Student: The target is a YheE family protein from Bacillales: MMTHFTYQPFLSKQTRRREYRISFFYKGQLYNGIYHYDGQIDWDERPDEADIKKLTTQVHEFMLFHVYDA

The starting nanobody, numbered sequentially along its chain, is: QVQLVETGGGLVQTGGSLRLSCKASGRTVSLKKMGWFRQAPGKERDFVAKIKTEKNSATYADSVKGRFTISRDNASNMVYLLMNNLKPEDTAVYYCAAGQGRPGNKPIILTTMYWGQGTQVTVSS

Predicted complex (target, then binder):
């Protein structure tokens, strides 16, 4: 379960699109990264392989629900 | 500190209709969005629809546009999903979701997402 999810918009120089710096806690560990316009996540520190698919999916759900008007 | 409870799932034939309901309780005054996701067997949970609490502005996944309608009742903290012209591929556990958000230090936005336990929808041929 992700808690204390934060997001901060910025304008990406590479894509010229609004992207987001994100952070959250999961199982007591802090995660940070950049959520790109195409849904890719550049993690500051890559999660364990056992968790990365679940974390990526939950971040996508969170961003679609809270941030994007698809 | 928000609880979500879904009702209205069941078995229905192709072409049929169902209306799902979700009741929010607890600290609901700060909820800004409510919506629905679904998870078919063996698949990841997918977005279905959401509605903003202030503007009744609705957003839908492409696969359900024109068939599903999301609506809400502010007085009762209810959100509804009217599902028409159901197809076998709509078979899934449907989850209510709700979000509250409060601006943190500008421009950082702090937010929270809550989930219900889900209700099964099964569409037979």
């Amino acid at each position: 379960m992700m808690t204390h999810f934060t997001y901060q918009p910025f304008l990406s120089k590479q894509t010229r699109r609004r992207e987001y710096r994100i952070s959250f806690f999961y199982k007591g560990q802090l995660y940070n990264g950049i959520y790109h316009y195409d849904g890719q996540i550049d993690w500051d520190e890559r999660p364990d392989e056992a968790d990365i698919k679940k974390l990526t999916t939950q971040v996508h759900e969170f961003m679609l629900f809270h941030v994007y008007d698809a | 500190q928000v609880q979500l409870v879904e009702t209205g799932g069941g078995l229905v034939q192709t072409g049929g209709s169902l209306r799902l309901s979700c009741k929010a309780s607890g600290r609901t005054v700060s909820l800004k969005k409510m919506g629905w996701f679904r998870q078919a067997p063996g698949k990841e949970r997918d977005f279905v629809a959401k509605i903003k609490t202030e503007k009744n502005s609705a957003t839908y996944a492409d696969s359900v546009k024109g068939r599903f309608t999301i609506s809400r009742d502010n007085a009762s903290n209810m959100v509804y999903l009217l599902m028409n012209n159901l197809k076998p591929e709509d078979t899934a556990v449907y989850y209510c979701a709700a979000g509250q958000g409060r601006p943190g230090n500008k421009p950082i936005i702090l937010t929270t997402m809550y989930w219900g336990q889900g209700t099964q929808v099964t569409v037979s041929s």

Tutor: All structures and binding effects here are computational predictions, with no experimental measurements behind them.

Student: Are the binder replacements K33R, P107R and I109Y together predicted to improve or worsen binding?

Tutor: Neither; this candidate looks neutral. In CDR1, R33 keeps lysine's contacts with target F65 and H66 and adds a salt bridge to target D69. In CDR3, R107 only grazes target Q8, where proline packed, and Y109 lies against target Y7 without isoleucine's backbone hydrogen bond. Gains and losses may cancel. The starting design remains the template, meaning the best so far.

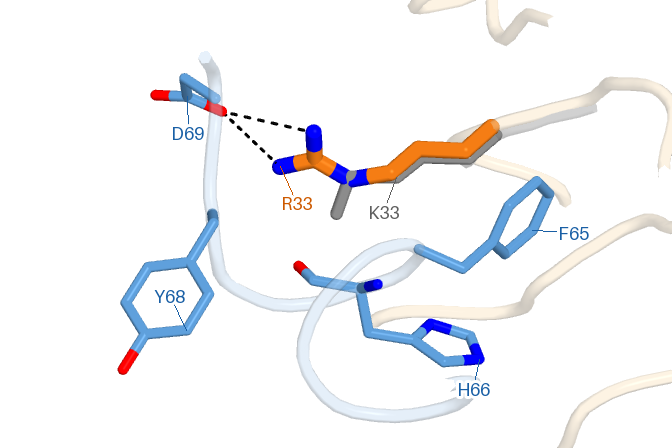
K33R near target F65, H66, Y68 and D69, with the old side chain gray, the new one orange and the target blue. Throughout, dashed lines are the polar contacts of just the one model drawn; the text goes by what most predictions agree on, which may be fewer bonds.

Student: Do I109Y and T111V undermine what the template does well?

Tutor: No, they are predicted to build on it. This time Y109 keeps the backbone bond to target Y7 and also reaches P9. V111 gives up threonine's hydrogen bond to target H66 but keeps its backbone bond to F5 and packs among F5, Y7, F62 and H66. That aromatic setting plausibly suits a methyl better than a hydroxyl, though neither replacement is isolated. Both enter the template.

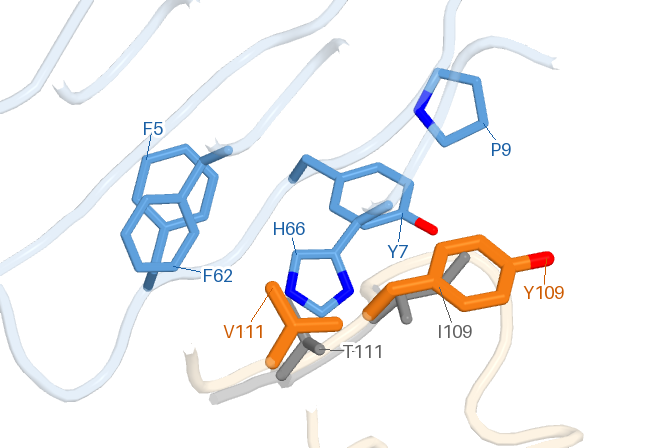
T111V and I109Y with target F5, Y7, P9, F62 and H66.

Student: Which predicted bin fits G99Q with P107R: stronger binder, weaker binder or no change?

Tutor: Much weaker binder, with no reliable pose. In the template, CDR3's G99 skims target F65 and H66, while P107 rests on Q8. Since P107R appeared in a neutral candidate, I suspect glutamine is too large for position 99, but that is an inference.

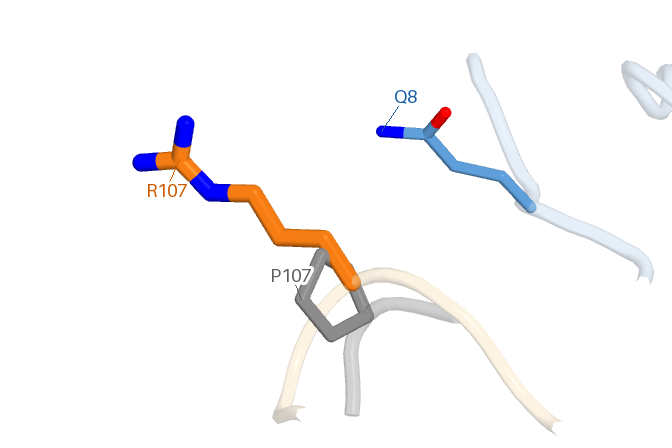
P107R beside target Q8.

Student: Is the nanobody a worse binder than the template after L110T and M113F?

Tutor: Yes, it is predicted to bind far worse, and no convincing complex forms. These CDR3 positions normally cover target H4 and T6 with leucine, and F62 and F65 with methionine. Threonine offers less hydrophobic surface, and a rigid ring may not fit where flexible methionine does. Either could be responsible.

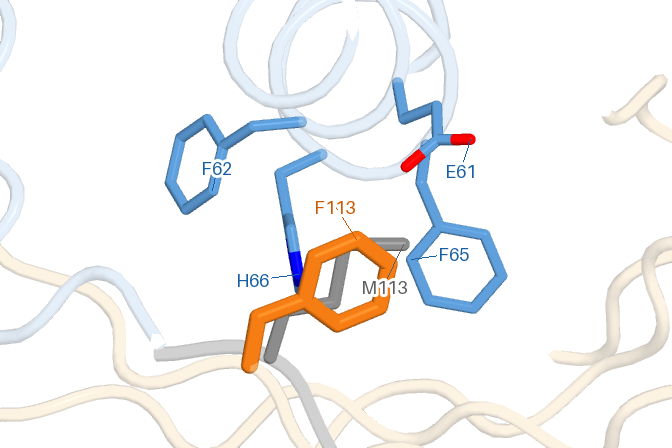
M113F with target E61, F62, F65 and H66.

Student: Do M34Q and T59S improve or worsen binding?

Tutor: Neither; the prediction hardly moves. CDR1 position 34 only brushes target F65 with either side chain. In CDR2, serine loses threonine's packing on target D69 and A70, which suggests that this contact contributes little. The template stays.

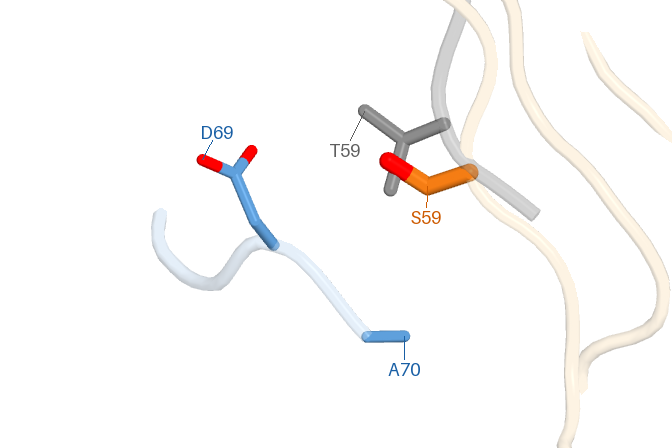
T59S near target D69 and A70.

Student: Do K33R, G99S and G101E undermine the template's strengths?

Tutor: No, they build on them in the prediction. S99 packs on target F65 and H66 and hydrogen-bonds to H66. E101, where CDR3's glycine made no lasting contact, packs against and hydrogen-bonds to target Y7 and H66. R33 keeps F65 and the bond to H66's backbone, while binder K32 takes over its packing on H66. Binder F47 also gains F65, and binder T59 slips off D69. The new polar contacts probably help, though the credit is shared. All three carry forward.

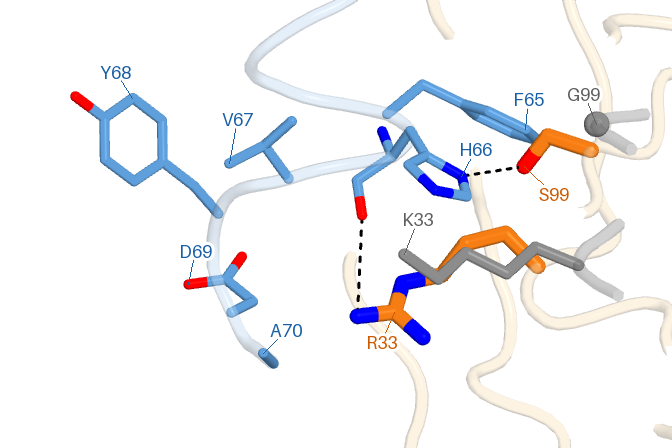
K33R and G99S with target F65 through A70.

Student: How would you sort K50R, T59N and A98P: stronger, weaker or unchanged?

Tutor: Much weaker, by prediction, and the pose shifts. CDR2's K50 had hydrogen-bonded to the backbone of target L64, F65 and Y68, around the end of a helix. Neither R50 nor N59 holds a steady contact, and CDR3's P98 packs on target L64, where alanine had skimmed F65. Lysine's compact amino group may suit that backbone site better, although proline could also distort the loop.

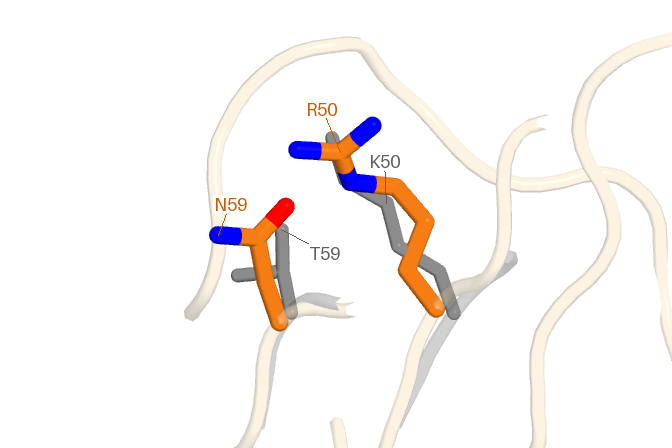
K50R and T59N, with the old binder laid onto the new pose and no target residue close enough to draw.

Student: Do S99A and M113L make a worse binder than the template?

Tutor: Yes, predicted binding is worse. A99 still packs on target F65 and H66 but has no hydroxyl to bond with H66. L113 touches target F62 and F65, as methionine did. The missing hydrogen bond is the visible explanation, though leucine's branching might also cost something.

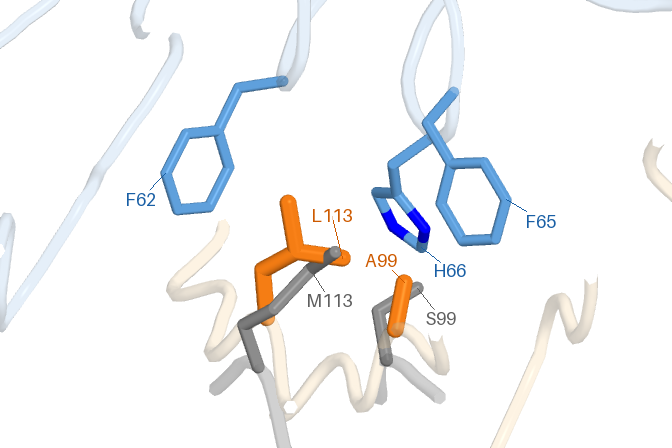
S99A and M113L with target F62, F65 and H66.

Student: Would M34W with S99N improve or worsen binding?

Tutor: Worsen it greatly, the prediction says, leaving no trustworthy pose. Asparagine may be too large for serine's place against target F65 and H66. Position 34 has little target contact and usually faces a nanobody's core, so tryptophan could instead disturb the fold.

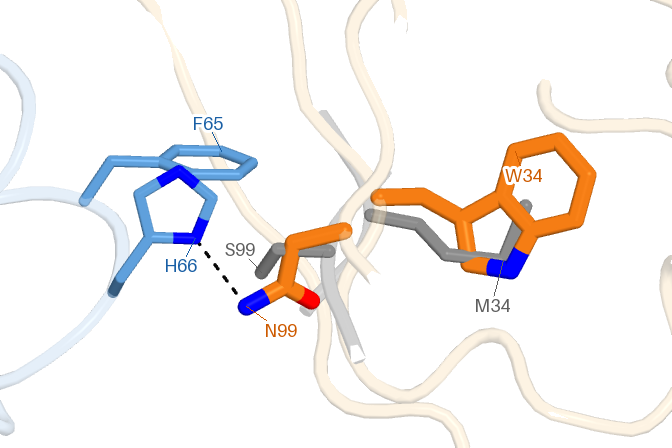
S99N and M34W near target F65 and H66.

Student: Does G35F alone undermine what the template does well?

Tutor: Yes, it is predicted to undermine it severely, and the binder finds no dependable placement. CDR1's G35 sits just at the edge of target F65. Glycine's lack of a side chain probably leaves room for that ring, which another phenylalanine would crowd.

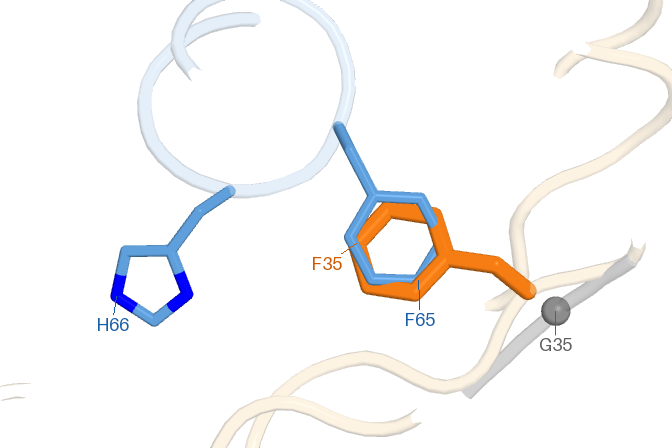
G35F laid onto the earlier design's pose, near target F65 and H66.

Student: Where does M34V belong: stronger, weaker or no change?

Tutor: No change is predicted. Valine, like methionine and glutamine, scarcely meets target F65. The position seems to tolerate moderate side chains without gaining from them, and the template keeps M34.

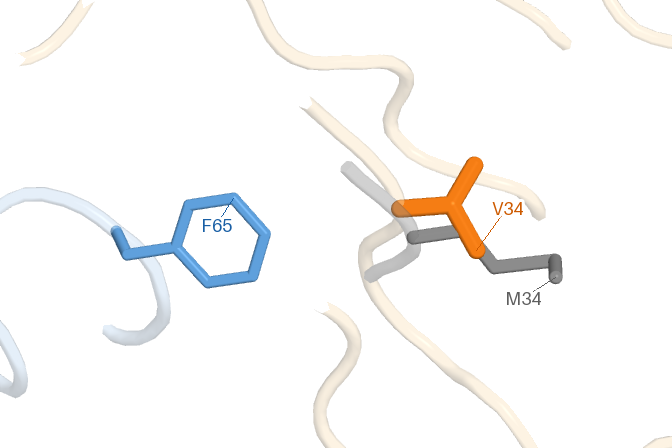
M34V beside target F65.

Student: Is binding worse than the template's after K32R, G35E and I108V?

Tutor: Yes, far worse in the prediction, with no credible pose. In the template, K32 packs on target H66, and CDR3's I108 on T6 and Q8. Both receive conservative replacements, so I suspect G35E, which would put bulk and charge beside target F65. This candidate cannot separate them.

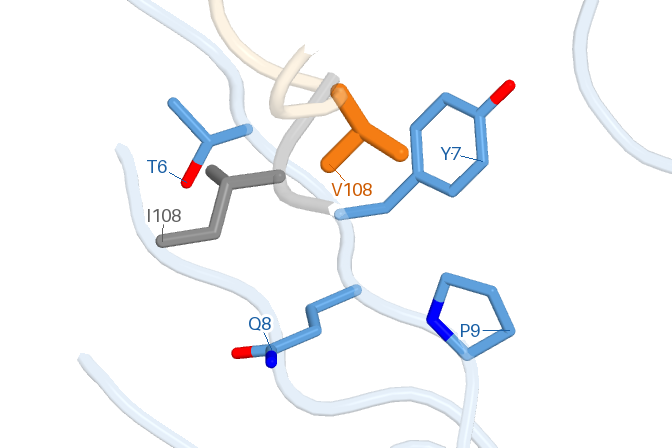
I108V laid onto the earlier design's pose, with target T6, Y7, Q8 and P9.

Student: Do S99D and E101D improve binding or worsen it?

Tutor: They worsen predicted binding greatly. D99 keeps serine's contacts, including the bond to target H66, but D101 loses its hold on Y7 and H66, presumably because aspartate is shorter. In the binder's framework, R45 loses its salt bridge to target E61, F37 leaves E61, and D46 brings a like charge close to it. A new hydrogen bond from binder E44 to target Y26 does not make up for this.

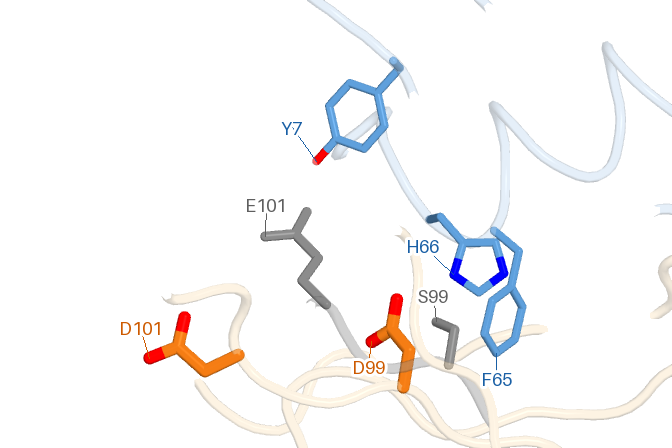
S99D and E101D with target Y7, F65 and H66.

Student: Does G104L undermine the template's performance?

Tutor: No, it builds on it, with a large predicted gain. The contacts don't explain why: this CDR3 glycine had no steady contact, and leucine only grazes target T6. Binder I108 even loses its packing on T6, and binder F47 on target L64. Replacing a flexible glycine may steady the loop, but that is conjecture. L104 joins the template.

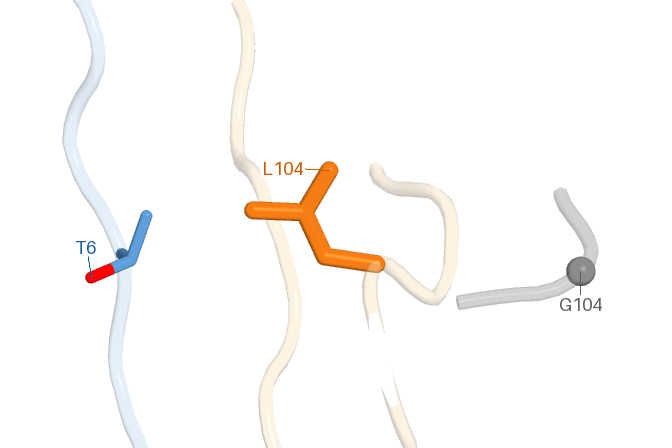
G104L near target T6, with the old binder laid onto the new pose.

Student: Sort M34F, Y109L and V111I for me: stronger, weaker or no change?

Tutor: A much weaker predicted binder. L109 and I111 keep their predecessors' backbone bonds and packing partners, including target Y7 and F5, while F34 hardly touches F65. The visible loss is binder E101's packing on target Y7, which seems too little to explain the drop. Extra bulk at 34 or 111 may strain the fit, or tyrosine at 109 may be missed.

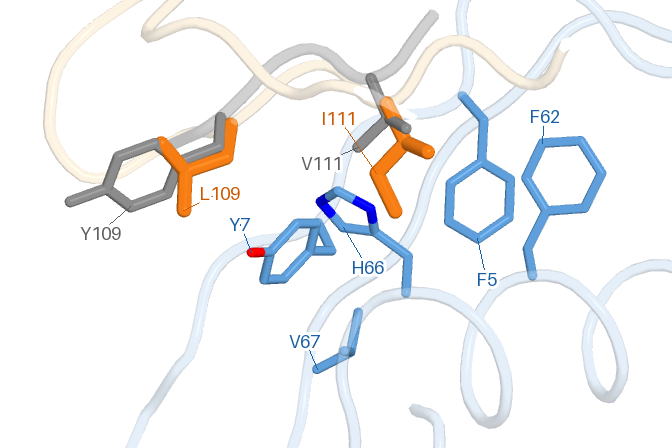
V111I and Y109L with target F5, Y7, F62, H66 and V67.

Student: With L104 in the template, does G35F make a worse binder?

Tutor: Yes, it is again predicted to bind far worse, without a reliable pose. The replacement in CDR3 apparently does nothing to make room between binder position 35 and target F65.

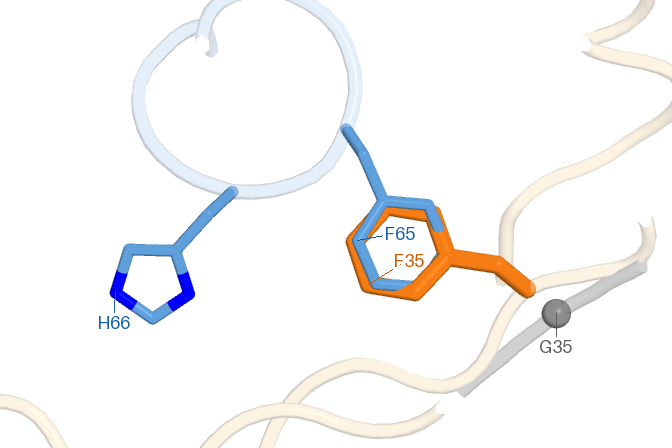
G35F overlaid on the earlier design's pose, beside target F65 and H66.

Student: Can you tell me whether R33L with A97P improves or worsens binding?

Tutor: It worsens predicted binding. L33 preserves packing on target F65 and H66 but cannot form the salt bridge that R33 makes with D69 in this template. At the base of CDR3, P97 presses on F65 more than alanine did, while binder F47 loses that contact. Both the missing charge and proline's backbone constraint are plausible causes.

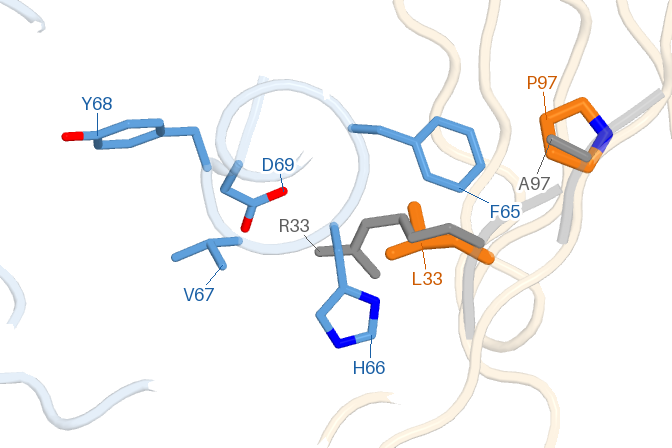
R33L and A97P with target F65 through D69.

Student: Do G35L, Y109H and L110T undermine what the template does well?

Tutor: Yes, heavily; the prediction offers no convincing pose. Leucine may crowd target F65, while histidine and threonine reduce the hydrophobic surface available to target Y7, H4 and T6. The result fits the other replacements at 35, but none of these three is isolated.

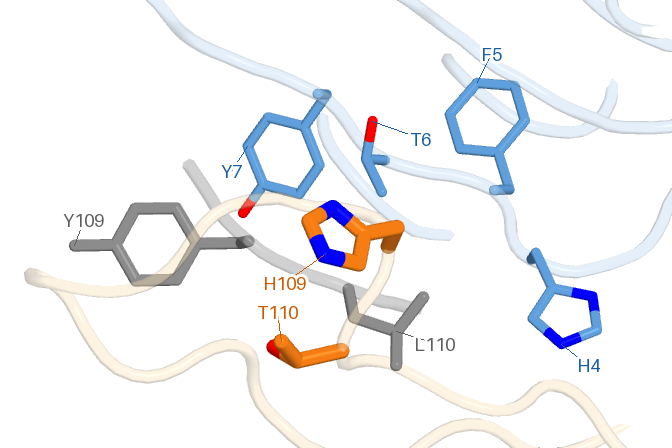
Y109H and L110T laid onto the earlier design's pose, with target H4, F5, T6 and Y7.

Student: Which bin takes E101M with M113V: stronger, weaker or no change?

Tutor: Much weaker, as predicted. M101 still packs on target Y7 but loses glutamate's hydrogen bonds to Y7 and H66. Shorter V113 touches target F62 and H66 and no longer reaches F65. Binder R33's packing and K50's hydrogen bond to F65 also vanish, although binder A97 gains contact there. Length alone seems insufficient at 101, though valine may share the blame.

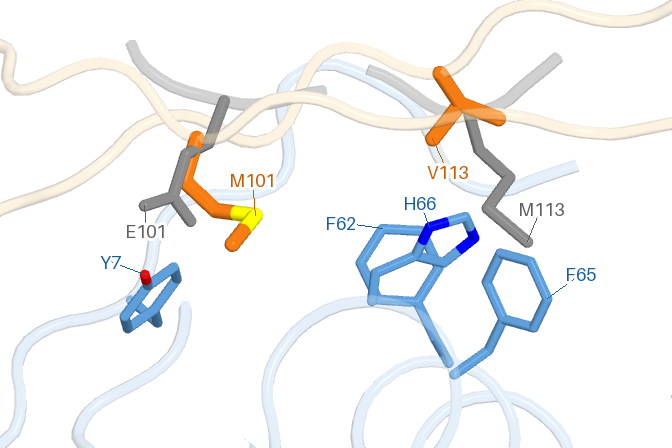
E101M and M113V with target Y7, F62, F65 and H66.

Student: Which design is best overall?

Tutor: The template carrying K33R, G99S, G101E, G104L, Y109 from I109Y, and T111V. It is predicted to bind far better than the start, with a confidently modelled interface: QVQLVETGGGLVQTGGSLRLSCKASGRTVSLKRMGWFRQAPGKERDFVAKIKTEKNSATYADSVKGRFTISRDNASNMVYLLMNNLKPEDTAVYYCAASQERPLNKPIYLVTMYWGQGTQVTVSS

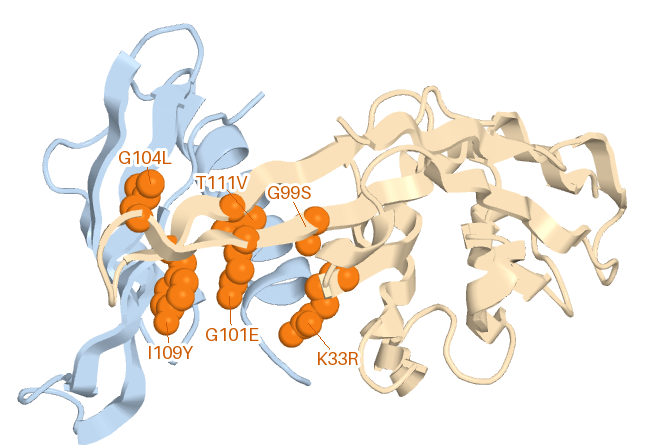
The whole final complex, with the target pale blue, the binder pale orange and side chains that differ from the start as orange spheres.

Student: What does this target want from a binder?

Tutor: The predictions favor a CDR3 that pairs backbone to backbone with target F5 and Y7, using tyrosine at 109 and compact, hydrophobic valine at 111, with L110 covering target H4 and T6. On the target's helix, they favor flexible M113 against F62 and F65, with binder F37 and F47 also packing on F65.

Around target H66, they favor small, polar serine at 99 and glutamate at 101, long enough to bond with Y7 as well. Binder K50 engages the backbone at the helix end, and R33 offers positive charge to target D69. Leucine at 104 is strongly favored, for reasons the contacts leave open.

The predictions argue most directly against bulk at binder position 35. Large rings at 34, side chains bigger than serine at 99, and replacing K50, E101, L110 or M113 also look risky, though that evidence comes from combined replacements.